The surest landmark on this surface is a tyrosine, a broad aromatic ring with a polar hydroxyl, set on a helix among leucines, a valine and a threonine. The target is a putative STAS domain-containing protein from Methylophilaceae; the binder is a nanobody. Structures and outcomes alike are computed here, not measured, so an experiment could disagree.

Target sequence: MAQINKSDSRWDIDGDITIAQTQALLVEGNTMPMSGSLLIDFSKVSHVDTASISLMFEWLRQAQDKKCDLRFSNFPKNLLSLLALYGVTDLIPSN

Starting nanobody: QVQLVESGGGLVQPGRSLRLSCAASGYISSIDAVAWYRQAPGKQRELVASIFIFGVTAYADSVKGRFTISRDNGKNTVYLQMNSLKPEDTAVYYCNVPEKDYWGQGTQVTVSS

Residues are numbered sequentially along each chain as shown, not by an antibody scheme. The landmark is the target's Tyr86. At the start, binder residues Ala33, Leu47, Ser50, Phe52 and Pro98 all pack against it. Nearby, CDR2 residues Phe54 and Val56 reach the target's Thr22, Ser54 and Phe57, while Glu99 in CDR3 sits near the target's Asp49.

## Step 1: Glu99Trp

Q: Binder Glu99 hydrogen-bonds to the target's Thr50 and packs on Thr50 and Leu82, though its negative charge lies close to Asp49. Answer with up, down, or flat: how does the Glu99Trp replacement affect predicted binding?

A: Down, by a large margin, so the working design stays as it is. The model finds no reliable placement for Trp99, so its contacts can't be read. Trp removes the charge clash, but it is bulky and lacks the acid group, which probably costs more.

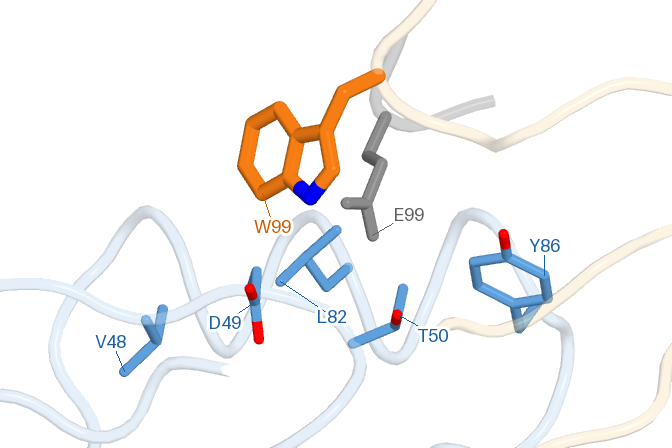
Close-up of Glu99Trp, with the old side chain in gray, the new one in orange, and target residues including Asp49, Thr50, Leu82 and Tyr86 in blue. Throughout, dashed lines are the polar contacts of just the one model drawn; a bond that most other predictions lack is treated as absent in the text.

## Step 2: Ile53Pro, Ala58Gly and Lys100Gly

Q: In CDR2, Ile53 only grazes the target's Ser54, and Ala58 lightly touches Tyr86, Gly87, Val88 and Leu91. Lys100, in CDR3, has no steady contact. Can these three replacements together be regarded as beneficial for engagement of the target?

A: No, they are predicted to be detrimental, and the working design is kept. No dependable pose emerges. Two new glycines may make their loops too flexible, but the three changes came together and none can be singled out.

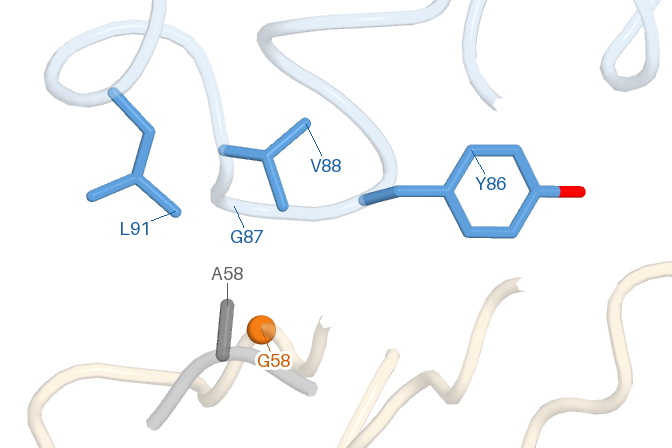
Close-up of Ala58Gly near the target's Tyr86, Gly87, Val88 and Leu91.

## Step 3: Glu99Tyr

Q: Glu99 is still in place, bonded to the target's Thr50 and close to Asp49. Tyr is aromatic like Trp, but smaller and with a hydroxyl. Does the Glu99Tyr variant lose affinity for the target?

A: Yes, a loss of affinity is predicted, though not as heavy as with Trp. The working design is unchanged. Again the pose is too uncertain to read. Both aromatics lack the acid group, which is the likeliest common reason.

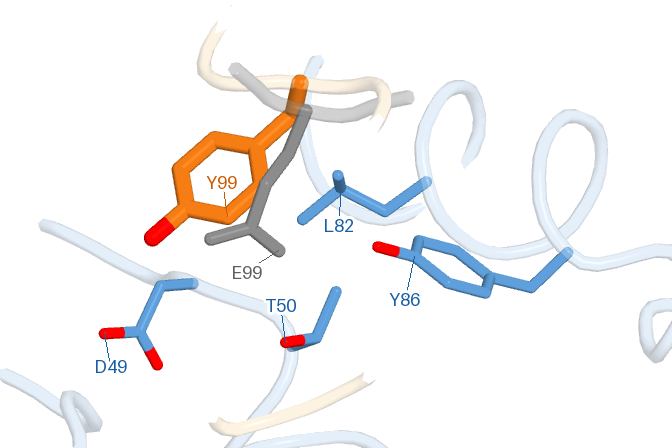
Close-up of Glu99Tyr with the target's Asp49, Thr50, Leu82 and Tyr86.

## Step 4: Ile31Val, Ser50Pro and Ile53Pro

Q: Ile31, in CDR1, has no steady contact. Ser50, in CDR2, packs on the target's Tyr86 and hydrogen-bonds to its backbone. Ile53 grazes Ser54. Up, down, or flat: where do these three replacements take predicted binding?

A: Up, and all three enter the working design. Val31 now packs on the target's Ile19, and its backbone hydrogen-bonds to Thr50. Pro53 packs on Thr50 and Ala51, with a backbone hydrogen bond to Ser54. Glu99 gains a hydrogen bond to Tyr86, and Phe54 reaches Ile19. There is a price: Pro50 only brushes Tyr86 and Val88, and Tyr37 loses its hydrogen bond to the backbone of Leu85. The new contacts probably outweigh the lost ones, but credit can't be divided.

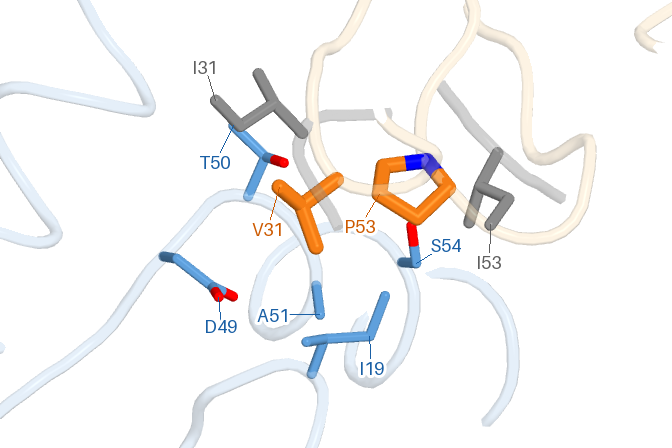
Close-up of Ile53Pro and Ile31Val beside the target's Ile19, Asp49, Thr50, Ala51 and Ser54.

## Step 5: Ser30Lys and Tyr59His

Q: Ser30, in CDR1, lightly touches the target's Ile19; Tyr59, in CDR2, lightly touches Leu91. Is this pair of replacements beneficial for engagement of the target?

A: Yes, it is predicted to be beneficial, and both replacements are carried forward. Lys30 packs on Ile19, while His59 has no steady contact. The carbon chain of lysine plausibly covers Ile19 better than small, polar serine, though the pair was not tested apart.

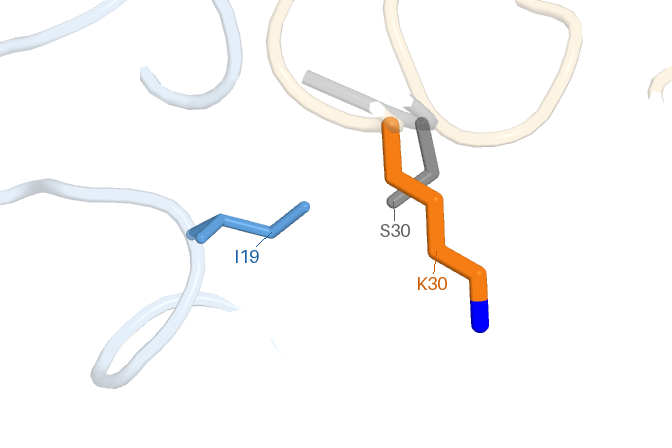
Close-up of Ser30Lys beside the target's Ile19.

## Step 6: Ala33Trp, Phe52Met and Ala58Leu

Q: Ala33, in CDR1, packs on the target's Thr50 and Tyr86. Phe52, in CDR2, packs on Ile53, Phe57, Tyr86 and Val88. Ala58 brushes Val88 and Leu91. Does the triple variant lose affinity for the target?

A: Yes, a large loss is predicted, and the working design stands. No trustworthy pose is available. Trp and Leu are much larger than the alanines they replace, so crowding is a reasonable suspicion, but the loss can't be assigned to one change.

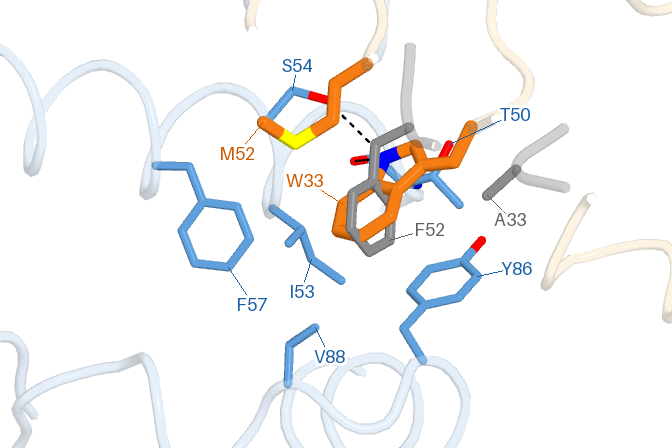
Close-up of Ala33Trp and Phe52Met among the target's Thr50, Ile53, Ser54, Phe57, Tyr86 and Val88.

## Step 7: Val31Ile, Pro53Asp and Val56Ile

Q: Val31 packs on the target's Ile19 and bonds to Thr50 through its backbone. Pro53 packs on Thr50 and Ala51, with a backbone bond to Ser54. Val56 packs on Ser54 and Phe57. Up, down, or flat for predicted binding?

A: Down, and steeply; none of the three is kept. The pose is unreliable. Asp53 would put a negative charge where an apolar proline had met Ala51, which may hurt, but the two isoleucines are possible causes too.

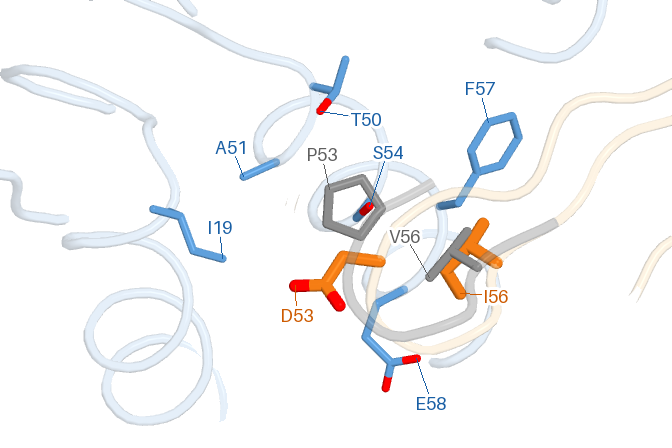
Close-up of Pro53Asp and Val56Ile with the target's Ile19, Thr50, Ala51, Ser54, Phe57 and Glu58.

## Step 8: Ile28Leu

Q: Ile28, in CDR1, has no steady contact with the target. Leucine has the same size and is just as apolar. Can Ile28Leu be regarded as beneficial for engagement of the target?

A: Yes, it is predicted to be beneficial, and strongly so. Leu28 joins the working design. Yet it too makes no steady contact, so the contacts don't explain the gain.

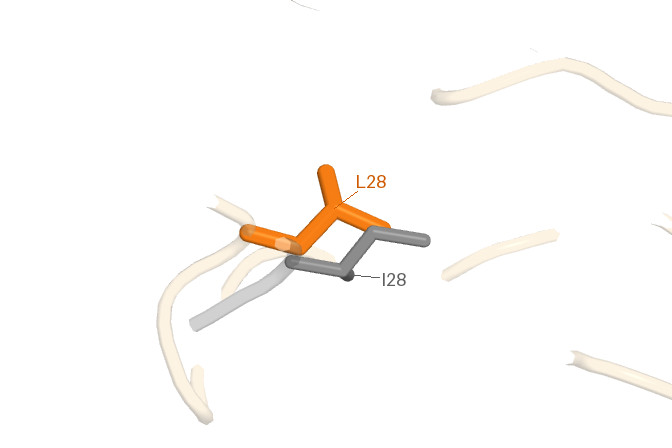
Close-up of Ile28Leu, with no target residue close enough to be drawn.

## Step 9: Val56Arg and Ala58Thr

Q: Val56 packs on the target's Ser54 and Phe57; Ala58 lightly touches Phe57, Val88 and Leu91. Does this double variant lose affinity for the target?

A: Yes, a large loss is predicted, and the working design is retained. Arg56 still packs on Ser54 and Phe57 and forms a salt bridge with Glu58, but it also lies near the like charge of Arg61. Thr58 packs on Phe57 and Leu91. That repulsion may offset the salt bridge; the contacts alone don't account for so large a drop.

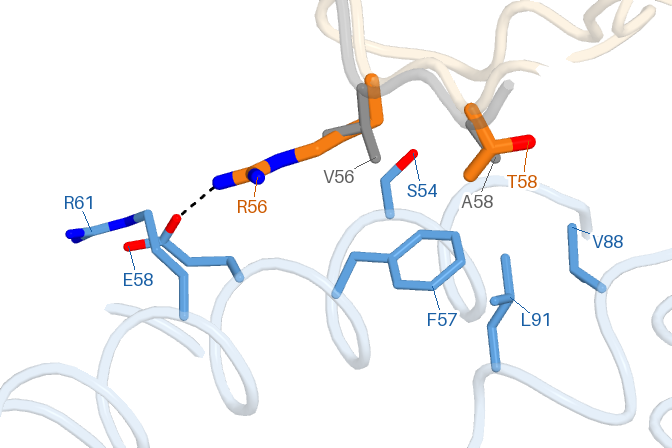
Close-up of Val56Arg and Ala58Thr with the target's Ser54, Phe57, Glu58, Arg61, Val88 and Leu91.

## Step 10: Pro98Ala and Glu99Asp

Q: In CDR3, Pro98 packs on the target's Leu85 and Tyr86. Glu99 now packs on Leu82, Leu85 and Tyr86 and hydrogen-bonds to Tyr86. Up, down, or flat when both are shortened?

A: Down, by a wide predicted margin, so neither is adopted. Ala98 only brushes Tyr86, Asp99 has no steady contact, and Val31 loses its packing on Asp49. Asp keeps the acid but is one carbon shorter, so reach probably matters, with the smaller Ala98 a possible contributor.

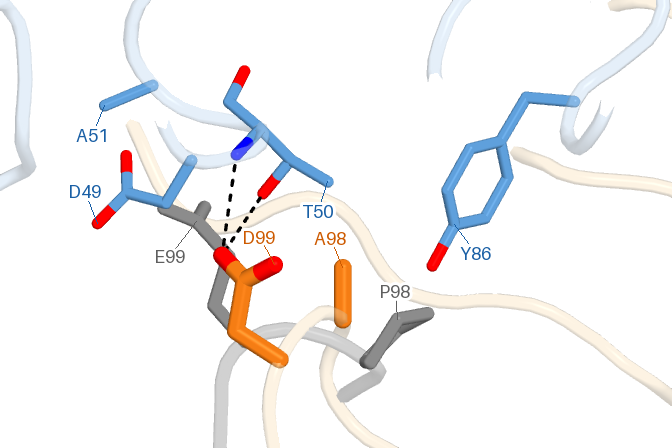
Close-up of Glu99Asp and Pro98Ala, the old binder laid onto the new pose, with the target's Asp49, Thr50, Ala51 and Tyr86.

## Step 11: Lys30Ser, Val31Ile and Pro53Ile

Q: Lys30 packs on the target's Ile19. Val31 packs on Ile19 and Asp49, with a backbone bond to Thr50. Pro53 packs on Thr50 and Ala51, with a backbone bond to Ser54. Is it beneficial to return all three to their starting identities?

A: No, it is predicted to be strongly detrimental, and the working design holds. Ser30 barely meets Ile19, and Ile31 loses Asp49. Ile53 packs on Ile19 and Ala51 but no longer on Thr50. Both backbone bonds survive, while Ala33 loses its own to Tyr86. The weakened contacts probably add up, with no single culprit shown.

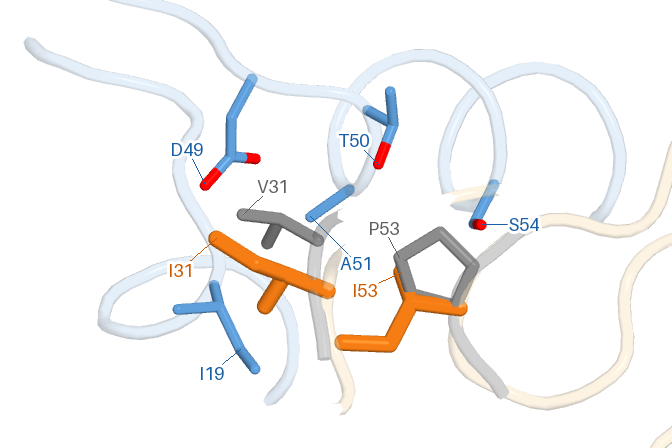
Close-up of Pro53Ile and Val31Ile with the target's Ile19, Asp49, Thr50, Ala51 and Ser54.

## Step 12: Phe52Leu

Q: Phe52 packs on the target's Ile53, Tyr86 and Val88. Leucine is apolar too, but smaller and not aromatic. Does Phe52Leu lose affinity for the target?

A: Yes, and the predicted loss is large; Phe52 stays. Leu52 still packs on Ile53 and Tyr86 but not on Val88, and Ala33 loses its packing on Thr50 and its backbone bond to Tyr86. Leucine probably offers too little surface to fill the ring's place.

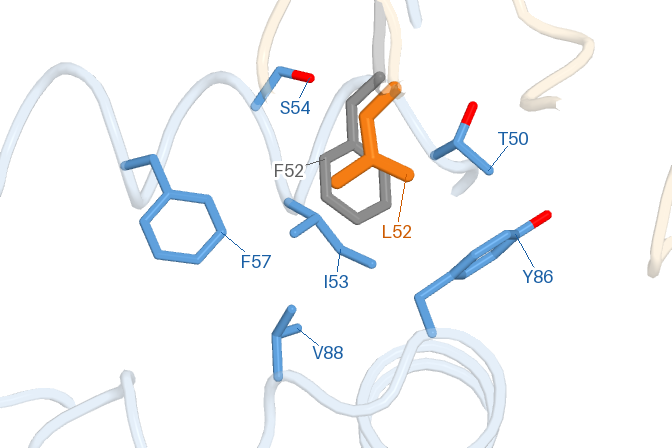
Close-up of Phe52Leu with the target's Thr50, Ile53, Ser54, Phe57, Tyr86 and Val88.

## Step 13: Phe52Ile and Pro98Ala

Q: Phe52 still packs on the target's Ile53, Tyr86 and Val88, and Pro98 on Leu85 and Tyr86. Up, down, or flat when both become smaller?

A: Down, and far down by prediction, leaving the working design untouched. No reliable pose is found. Both replacements give up apolar surface, a likely but unseparated cause.

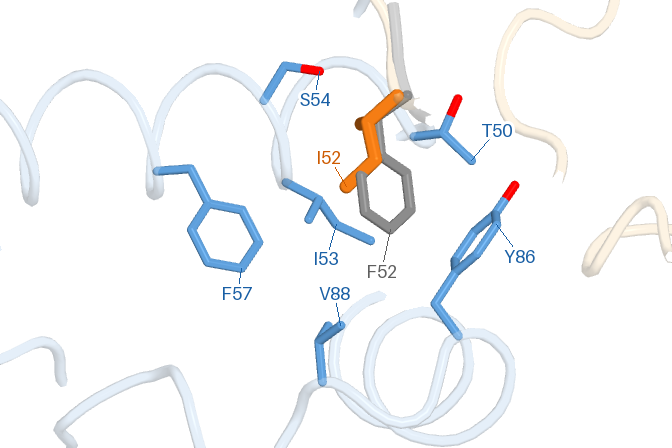
Close-up of Phe52Ile with the target's Thr50, Ile53, Ser54, Phe57, Tyr86 and Val88.

## Step 14: Ala33Leu, Phe52Met and Phe54Tyr

Q: Ala33 packs on the target's Thr50 and Tyr86, with a backbone bond to Tyr86. Phe52 packs on Ile53, Tyr86 and Val88, and Phe54 on Ile19 and Thr22. Are these three replacements beneficial together?

A: No, they are predicted to be highly detrimental, and none is kept. The pose can't be trusted. Leu33 may be too large and Met52 lacks a ring, but the result doesn't separate them from Tyr54.

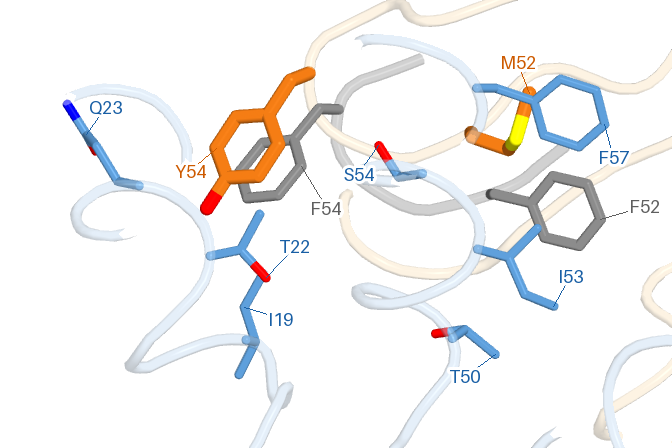
Close-up of Phe52Met and Phe54Tyr with the target's Ile19, Thr22, Gln23, Thr50, Ile53, Ser54 and Phe57.

## Step 15: Phe54Tyr and Pro98Asp

Q: Phe54 packs on the target's Ile19 and Thr22, Pro98 on Leu85 and Tyr86. Does this pair lose affinity for the target?

A: Yes, a large loss is predicted, and the working design remains. Tyr54 keeps both its contacts, but Asp98 barely meets Tyr86. Lys30 loses Ile19, and Glu99 loses its packing on Leu82 and Tyr86, even as Ala35, Leu47 and Pro50 pack on Tyr86. A charge at 98, beside Glu99 and facing apolar Leu85, is the likelier problem, though this is not isolated.

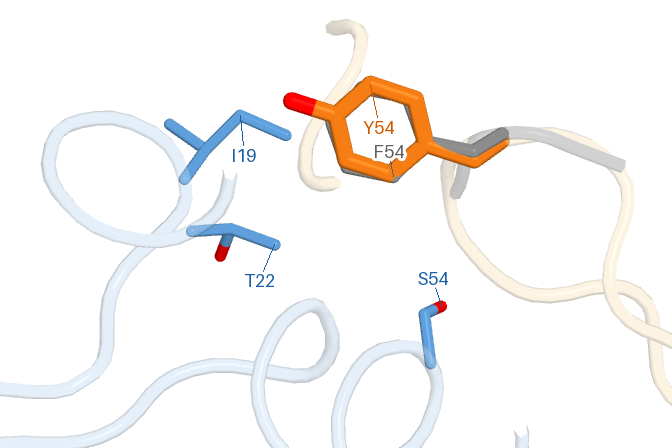
Close-up of Phe54Tyr with the target's Ile19, Thr22 and Ser54.

## Step 16: Phe54Trp, Ala58Gly and Glu99Asp

Q: Phe54 packs on the target's Ile19 and Thr22, and Ala58 lightly touches Phe57, Val88 and Leu91. Glu99 packs on Leu82, Leu85 and Tyr86 and hydrogen-bonds to Tyr86. Up, down, or flat?

A: Down, with a large predicted drop, and no replacement is carried forward. No firm pose is available. The shorter acid at 99 may again fall short, but Trp54 and Gly58 can't be cleared.

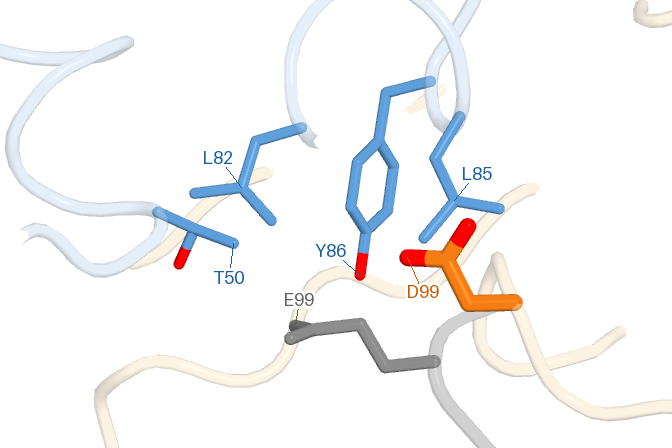
Close-up of Glu99Asp, the variant laid onto the earlier design's pose, with the target's Thr50, Leu82, Leu85 and Tyr86.

## Step 17: Val31Met

Q: Val31 packs on the target's Ile19 and Asp49, and its backbone hydrogen-bonds to Thr50. Is the longer, more flexible methionine beneficial here?

A: No, it is predicted to be strongly detrimental, so Val31 stays. Met31 packs on Ile19 only. Its backbone bond to Thr50 is gone, as are Lys30's packing on Ile19 and Ala33's backbone bond to Tyr86. The longer side chain probably disturbs its neighbors.

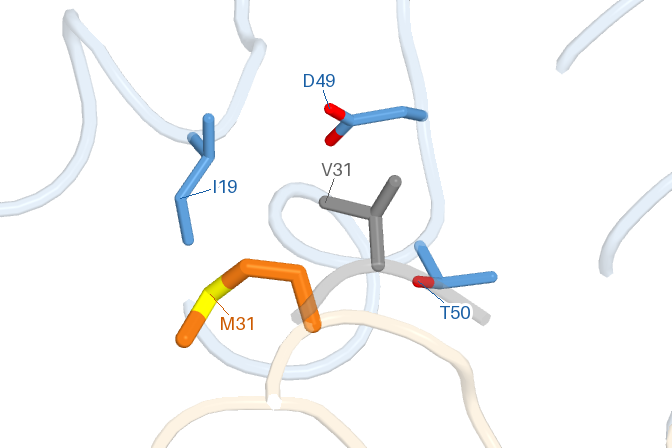
Close-up of Val31Met with the target's Ile19, Asp49 and Thr50.

## Step 18: Phe52Tyr

Q: Phe52 packs on the target's Ile53, Tyr86 and Val88. Tyrosine keeps the ring and adds a hydroxyl. Does Phe52Tyr lose affinity for the target?

A: Yes, a large loss is predicted, and Phe52 is retained. The pose is unclear, so no new contacts can be read. A polar hydroxyl probably sits poorly among Ile53 and Val88.

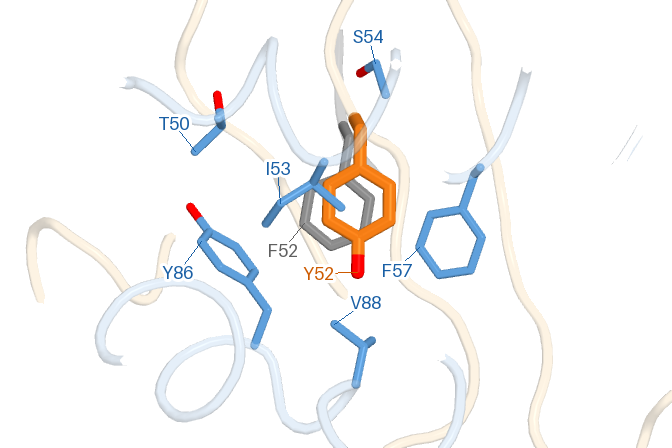
Close-up of Phe52Tyr with the target's Thr50, Ile53, Ser54, Phe57, Tyr86 and Val88.

## The design that stands

The best design overall is the one formed at step 8, carrying Leu28, Lys30, Val31, Pro50, Pro53 and His59. It is predicted to bind far better than the start, with a confidently modelled interface.

Final nanobody: QVQLVESGGGLVQPGRSLRLSCAASGYLSKVDAVAWYRQAPGKQRELVAPIFPFGVTAHADSVKGRFTISRDNGKNTVYLQMNSLKPEDTAVYYCNVPEKDYWGQGTQVTVSS

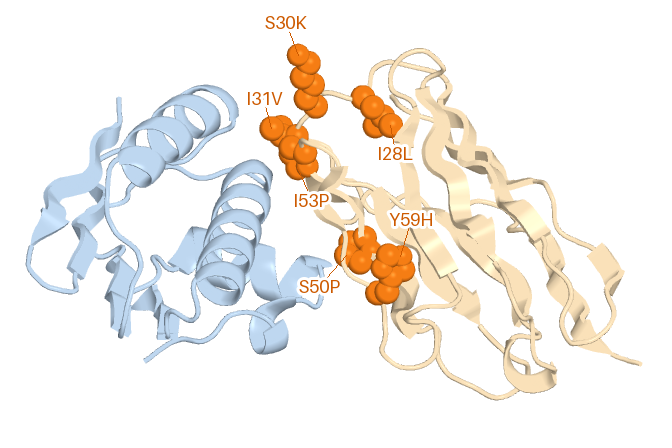
The whole final complex, with the target in pale blue, the binder in pale orange, and the side chains that differ from the start as orange spheres.

## What this target wants from a binder

The predictions favor an apolar aromatic at 52 above all: Phe52 meets the target's Ile53, Tyr86 and Val88, and Leu and Tyr each fail there as single replacements. At 99 they favor glutamate. Trp and Tyr fail alone, and Asp fails in two combinations, so both the acid and its reach seem to count.

At 31, valine is favored: methionine fails alone, and isoleucine fares worse in combinations. Pro53, Lys30 and Pro98 also look well suited to their places, as do small Ala33 and Ala58 and apolar Phe54 and Val56, but that evidence comes only from grouped replacements. Leu28 helps for reasons the contacts don't show.

What to avoid, on these predictions, is trimming the apolar surface around Tyr86, adding charge at 53 or 98, or putting bulk at 33. The last two cautions rest on combined changes and deserve testing one at a time.